A binder for this site on Inh, a protease inhibitor from Pseudomonas, has to cover hydrophobic groups while accommodating the polar ones between them. The target presents Leu, Pro, Trp and Phe side chains among acidic residues and a loop rich in Gln, Gly and Ser. All structures and outcomes here are computed predictions, and none has been verified by measurement.

Target sequence: MASSLVLPSRESLAGQWQLSSSSSPARTCVLELAAQPPMLTGDLECATELLGERPSGWEPTPDGLWLFDQQGSGLVHLNRDGAGYSVSRQQGELTLGRKSRD

Starting minibinder, 75 residues: SRERYIRIIERLEELHRALFARKKPKAAATFKYLFDRVMARIDEYSEEVLEKIVGLFNRMFERTYNAVLAEEAAQ

Predicted structure:
């Protein structure tokens, strides 16, 4: 279980990640999480299809990670799940995991 | 101190709600949701972690503020 006693730095989480949904298991969106500023880049059209809205930013929280729209609203909070993040939604399970270099 | 950081977090939520709840209700709800999760476990955070959480709330506040400014400039 992840502890909420530590807030990971954005720098420690920055890099390439893969967003996927159990409702579209063949679809994986490669995203770049930037630390400064905390923006999302990469395949944002893929992410929009999985999320229903276009994400533009992210923030680590004590127990997970928020994805935000351009209006400052949270689109989804993913909970810490092992080395990555996940959340169950009505549309299926959404997963964000580190992209392997290999 | 811990108490100082906690007061800053509380004041940020009060101000965010006062300034943005009408214009950006979803952003206000997001801020409140995180605020409630943090306050529920407030005694578990060290002073060092609370300082980082203040930073998080400041950045979320700035996101909402900048969204309002951009919307008003477009009008």
């Amino acid at each position: 279980m992840a502890s909420s006693l530590v807030l990971p730095s954005r720098e420690s989480l920055a890099g390439q990640w893969q967003l996927s949904s159990s409702s579209s298991p063949a679809r994986t969106c490669v995203l770049e999480l930037a630390a400064q500023p905390p923006m999302l880049t990469g395949d944002l059209e893929c992410a929009t299809e999985l999320l229903g809205e276009r994400p533009s930013g992210w923030e680590p929280t004590p127990d997970g990670l928020w994805l935000f729209d351009q209006q400052g609203s949270g689109l989804v909070h993913l909970n810490r799940d092992g080395a990555g993040y996940s959340v169950s939604r009505q549309q299926g399970e959404l997963t964000l995991g580190r992209k392997s270099r290999d | 101190s811990r108490e100082r950081y906690i007061r800053i977090i509380e004041r940020l939520e009060e101000l965010h709600r006062a300034l943005f709840a009408r214009k950006k209700p979803k952003a206000a709800a997001t801020f409140k949701y995180l605020f409630d999760r943090v306050m529920a476990r407030i005694d578990e955070y060290s002073e060092e972690v609370l300082e980082k959480i203040v930073g998080l709330f400041n950045r979320m506040f700035e996101r909402t503020y900048n969204a309002v400014l951009a919307e008003e400039a477009a009008q």

The binder meets the target mainly through its second and third helices. Each mutant is made from the current lead, the best design so far, and compared with it. Its mutations are carried forward only where stated. Residues belong to the binder unless identified as the target's.

## Mutant 1: T64V

With T64V, the binder is predicted to bind more strongly than the starting design. Thr64, in helix 3, only grazes target Gly72, whereas Val64 packs against it. Exchanging a hydroxyl for a methyl keeps the size and branching, and probably suits a contact where no hydrogen bond to the target is made. This mutant becomes the current lead.

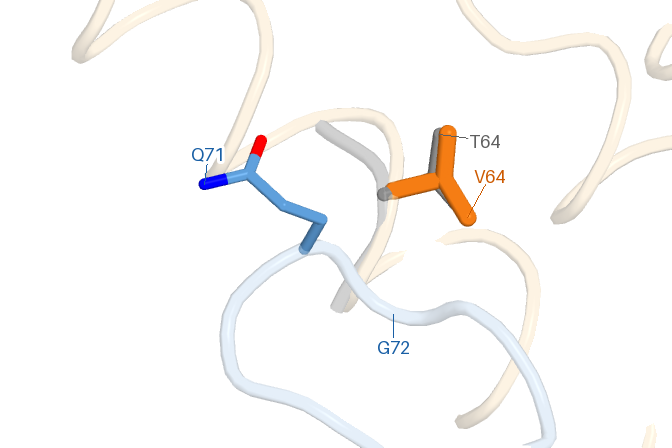
T64V beside target Gln71 and Gly72, with the old side chain gray, the new one orange and target residues blue. Throughout, dashed lines are the polar contacts of just the one model drawn; the text counts only contacts that most of the models share.

## Mutant 2: R63M

The R63M variant, set against the current lead, is modelled as an equivalent binder. Arg63, in helix 3, forms a salt bridge with target Glu59 and a hydrogen bond to the backbone of target Trp58. Methionine loses both, but stays against target Phe68 and adds target Gly72, so packing may offset the missing polar contacts. Arg63 stays.

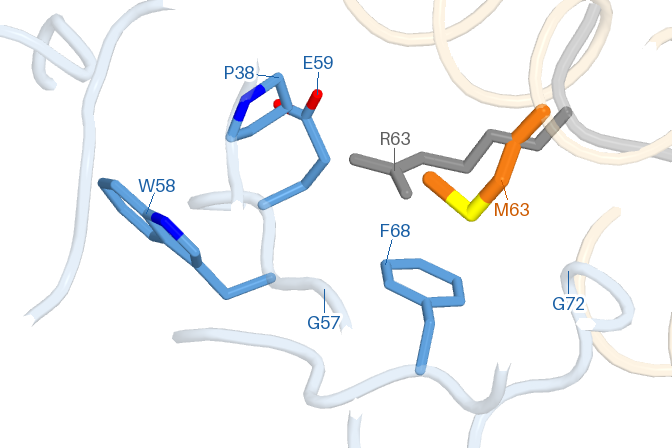
R63M with target Trp58, Glu59, Phe68 and Gly72.

## Mutant 3: E48S and R59K

Under E48S and R59K, both in helix 3, the interface is expected to weaken. Position 48 has no lasting target contact in either form. Lys59 remains near the like charge of target Arg10 but lacks arginine's salt bridge and packing with target Glu59. That loss is the likelier cause, though the mutations are not tested separately.

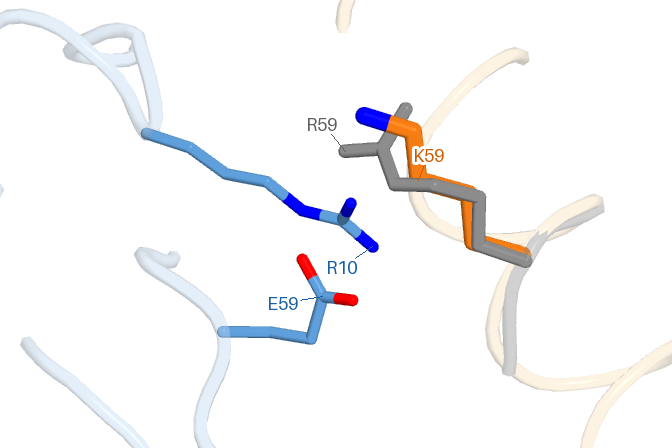
R59K with target Arg10 and Glu59.

## Mutant 4: E71S

With E71S, the binder is computed to bind about as strongly as the current lead. Glu71, late in helix 3, only brushes target Gln71, and serine makes no persistent contact. So marginal a touch appears dispensable.

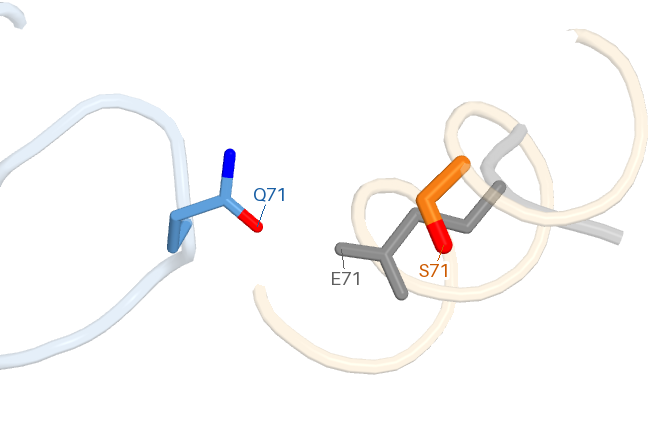
E71S near target Gln71.

## Mutant 5: L56F

The L56F variant is predicted to be a much weaker binder than the current lead. Both side chains rest on target Glu59 and Thr61 from helix 3. However, Tyr45 now leaves target Pro62, and Arg63 loses its hydrogen bond to the backbone of target Trp58. The larger, more rigid ring may disturb the surrounding fit.

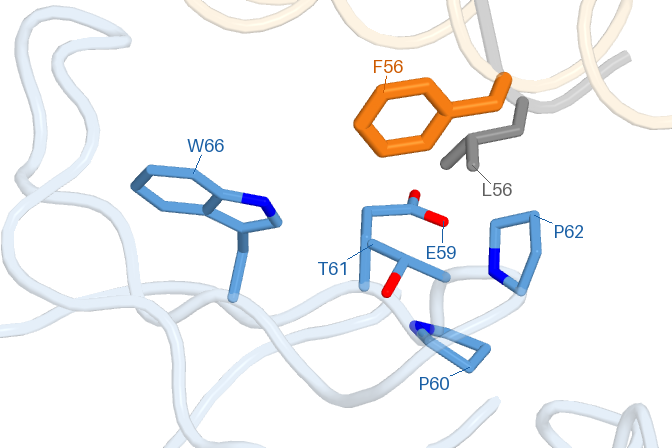
L56F with target Glu59, Pro60, Thr61, Pro62 and Trp66.

## Mutant 6: R11E

Under R11E, the modelled interface becomes neither stronger nor weaker. This helix 1 position has no stable contact with the target before or after, which probably explains why even a charge reversal is tolerated.

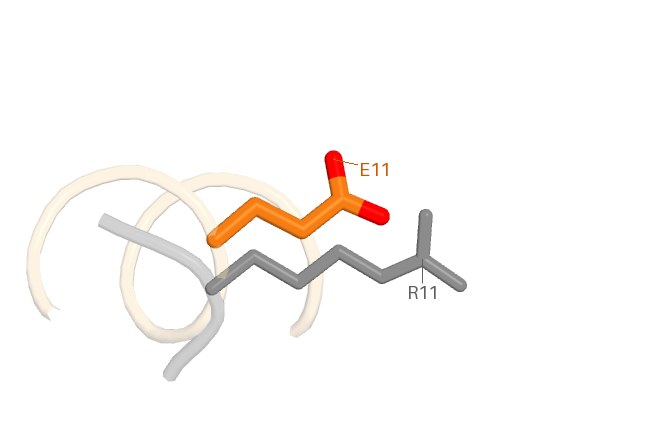
R11E, with no target residue close enough to draw.

## Mutant 7: A27Y

With A27Y, the binder is expected to bind far more weakly than the current lead. Ala27, in helix 2, hydrogen-bonds through its backbone to target Ser73. Tyrosine loses that bond and only skims target Trp66, Gly72, Ser73 and Gly74. A backbone bond requires a close approach, which a bulky side chain plausibly prevents.

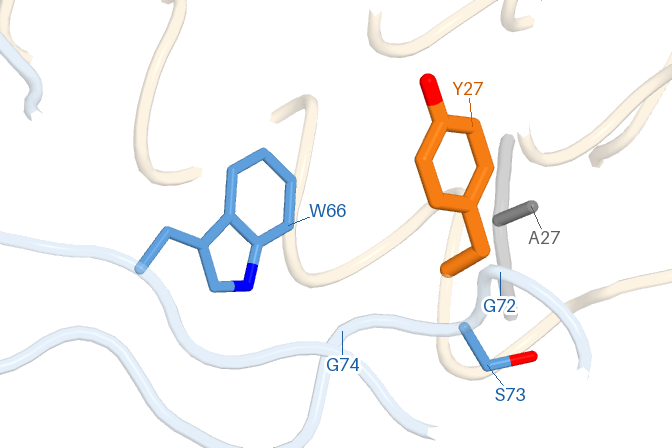
A27Y with target Trp66, Gly72, Ser73 and Gly74.

## Mutant 8: V49T and K52N

The variant with V49T and K52N, set against the current lead, is a stronger binder in the prediction. In helix 3, Thr49 lightly touches target Leu5, Val6 and Leu7, where valine had no lasting contact, and Asn52 lies against target Leu7 as lysine did. Arg41, Glu44 and Tyr45 gain packing with target Leu5. The pair may seat the target's N-terminal segment better, though neither mutation can be credited alone. Both are carried forward.

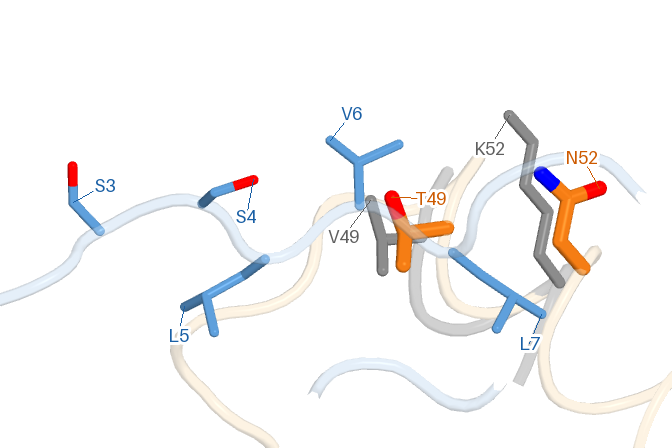
V49T and K52N along target Ser3 to Leu7.

## Mutant 9: T49L

Under T49L, the interface is predicted to weaken. Leucine packs against target Leu5, Val6 and Leu7 more fully than threonine, while Arg63 loses a hydrogen bond to the backbone of target Pro38. The local contacts do not explain the decline: more packing need not mean a better design.

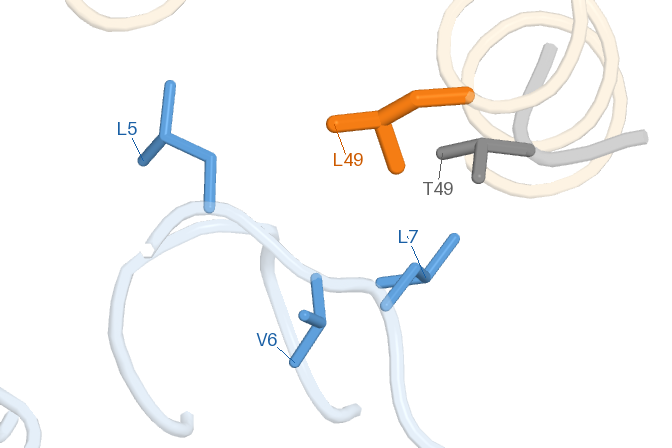
T49L with target Leu5, Val6 and Leu7.

## Mutant 10: R41F and Y45T

With R41F and Y45T, computed binding is far weaker than for the current lead. Phe41, in helix 2, keeps arginine's contact with target Leu5. In the following loop, Tyr45 spans target Leu5 and Pro62, but threonine scarcely reaches the former. Ile53 also loses target Pro62. Uncovering this hydrophobic patch is a plausible cause, although either mutation may contribute.

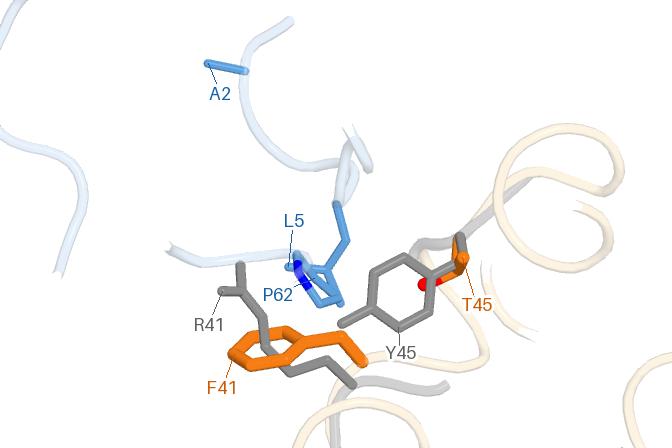
Y45T and R41F with target Ala2, Leu5 and Pro62.

## Mutant 11: A67G

The A67G variant is modelled as a weaker binder than the current lead. Ala67 rests against target Gln71, and glycine gives up that contact. Glycine also favors helices less than alanine, so the cost may come from both lost packing and a looser helix 3.

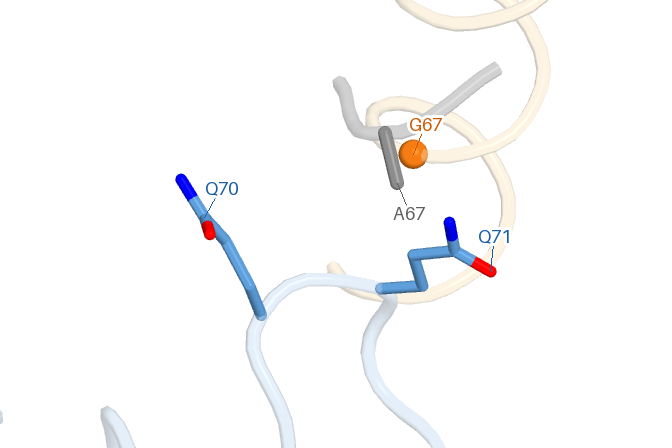
A67G beside target Gln70 and Gln71.

## Mutant 12: L56K and R63I

Under L56K and R63I, the interface is expected to become far weaker. In the current lead, Leu56 contacts target Leu7 and Glu59, while Arg63 engages target Pro38, Glu59, Phe68 and Gly72. The mutant cannot be placed reliably on the target, so its contacts are unknown. Burying a charge at position 56 could be costly, but this pair does not isolate that effect.

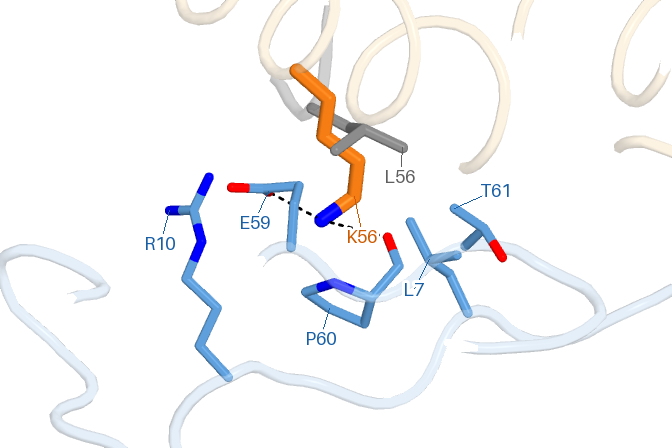
L56K with target Leu7, Arg10, Glu59 and Thr61.

## Mutant 13: L56H

With L56H, the binder is predicted to bind far more weakly than the current lead. Again no trustworthy bound arrangement emerges, this time after a single mutation. Taken with phenylalanine and lysine, histidine suggests that the space by target Leu7 and Glu59 needs both leucine's shape and its nonpolar character.

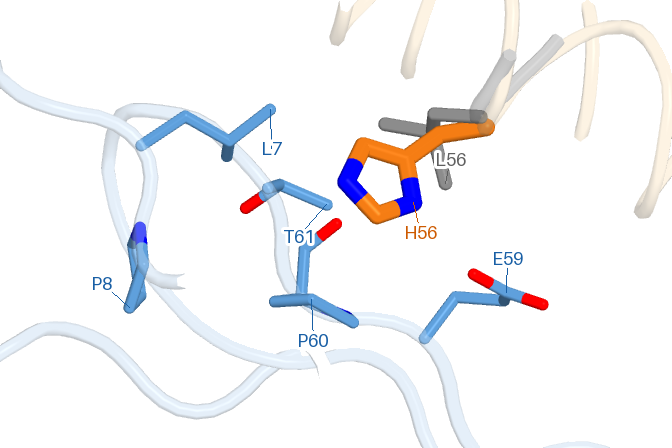
L56H with target Leu7, Pro8, Glu59 and Thr61.

## Mutant 14: A27L

The A27L variant, set against the current lead, is computed to be a much weaker binder. Leucine packs against target Gly72 and Ser73, but the backbone hydrogen bond to target Ser73 disappears, as it does with tyrosine. An aliphatic and an aromatic replacement behaving alike points to size as the problem.

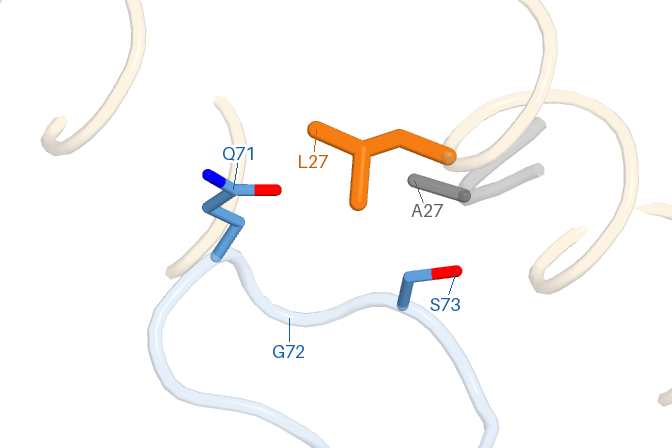
A27L with target Gln71, Gly72 and Ser73.

## Mutant 15: Y5R and T49E

Under Y5R and T49E, the predicted interface becomes much weaker. Position 5, in helix 1, has no persistent target contact either way. Glu49 lies against target Ser4 and Val6, while Glu44 and Tyr45 lose target Leu5 and Asn52 loses target Leu7. Glutamate may displace this segment, or removing Tyr5 may unsettle the binder's own fold.

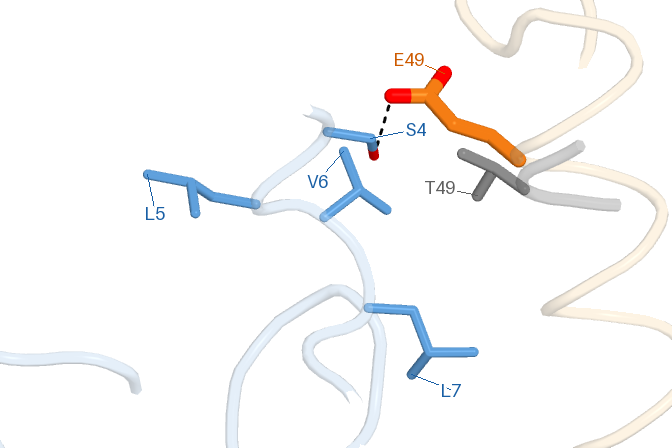
T49E along target Ser4 to Leu7.

## Mutant 16: I53Q

With I53Q, the binder is expected to bind far more weakly than the current lead. Both residues contact target Pro62 from helix 3, and Thr49 even gains a hydrogen bond to the backbone of target Leu5, so the contacts alone give no explanation. Glutamine's amide may be poorly satisfied against a nonpolar proline ring.

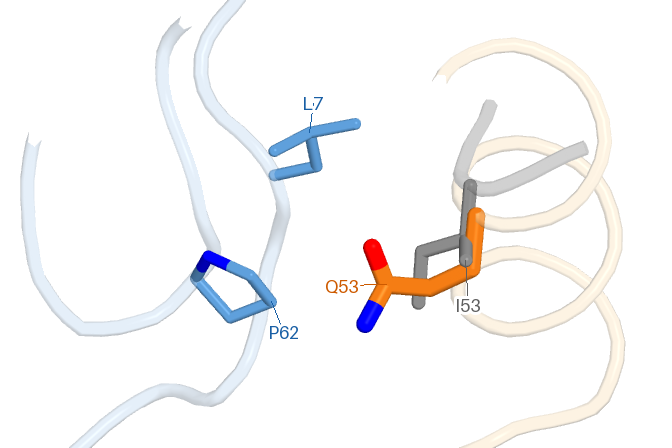
I53Q with target Leu7 and Pro62.

## Mutant 17: R41E and N52M

The variant with R41E and N52M is modelled as a weaker binder than the current lead. Met52 preserves the contact with target Leu7, but Glu41 only grazes target Leu5, where arginine packs. Reduced packing, or added negative charge facing an acidic site, could be responsible, though a contribution from Met52 cannot be excluded.

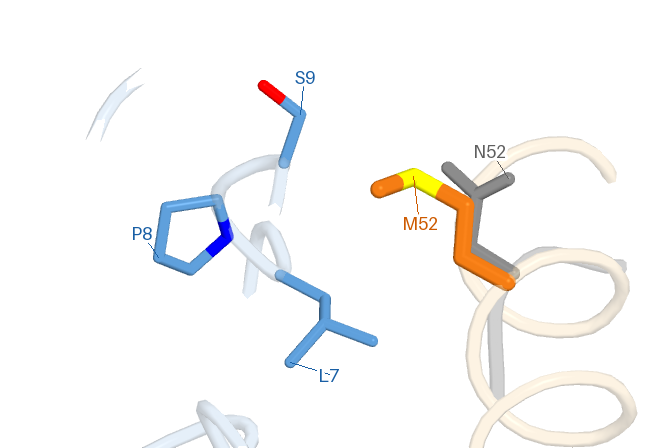
N52M with target Leu7, Pro8 and Ser9.

## Mutant 18: L34S

Under L34S, the interface is predicted to become much stronger. Leu34, in helix 2, packs against target Thr61, whereas serine hydrogen-bonds to target Trp66. Along the same helix, Lys26 gains a salt bridge with target Asp69, Tyr33 meets target His77, and Arg37 hydrogen-bonds to target Asn79. The small polar side chain probably lets the whole helix settle more favorably. This mutant becomes the current lead.

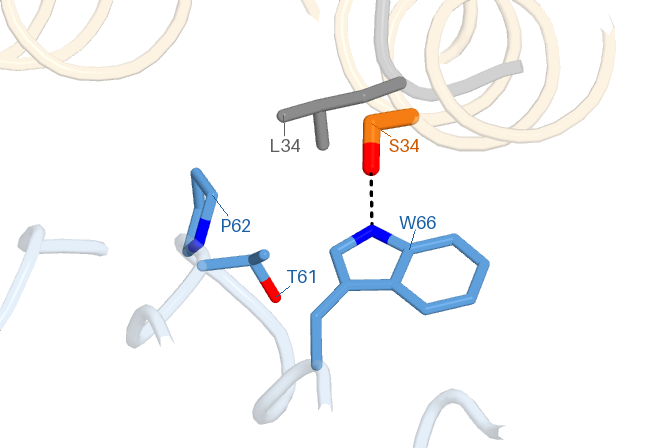
L34S with target Thr61, Pro62 and Trp66.

## Mutant 19: V64M

With V64M, computed binding is weaker than for the current lead. Both side chains contact target Gly72, so no change of partner accounts for the result. Compact valine may fit this loop better than long, flexible methionine, and Val64 stays.

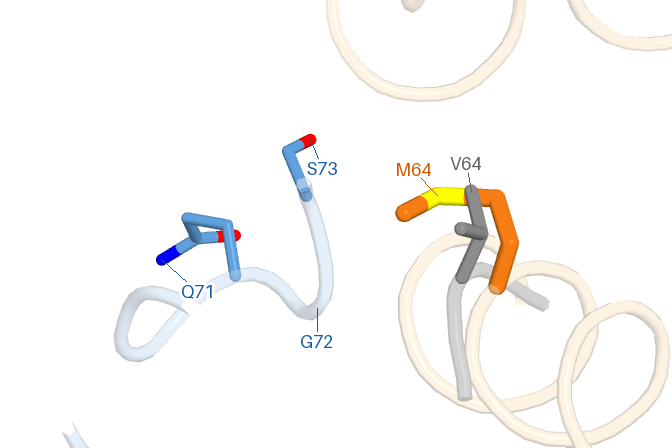
V64M with target Gln71, Gly72 and Ser73.

## What the target wants

The best design overall is mutant 18, which carries T64V, V49T, K52N and L34S. It is predicted to bind far more strongly than the starting design, with a confidently modelled interface.

Final sequence: SRERYIRIIERLEELHRALFARKKPKAAATFKYSFDRVMARIDEYSEETLENIVGLFNRMFERVYNAVLAEEAAQ

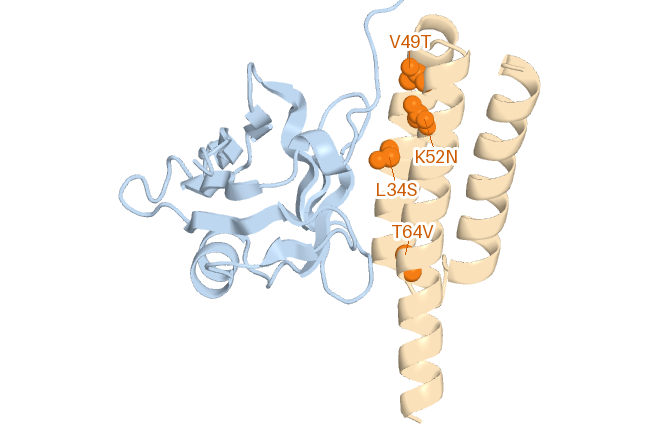
The final complex, with the target pale blue, the binder pale orange and side chains that differ from the start as orange spheres.

The predictions favor closely fitted aliphatic residues on helix 3: Ile53 against target Pro62, and Leu56 against target Leu7, Glu59 and Thr61. Beside the target's Gln71 and Gly72 they favor compact nonpolar groups, Ala67 and Val64. On helix 2 they favor small side chains that permit hydrogen bonds, from the Ala27 backbone to target Ser73 and from Ser34 to target Trp66.

Paired mutations give less certain support to Arg41, Tyr45, Thr49 and Asn52 along the target's N-terminal segment, and to Arg59 opposite target Glu59. Positions 11 and 71 appear tolerant, and position 63 accepts methionine.

The predictions disfavor bulk at position 27, rings and probably charge at 56, a polar amide at 53, longer side chains at 49 and 64, and glycine at 67. Across this site, they reward matching each side chain's size and polarity to its surroundings more than adding hydrophobic surface.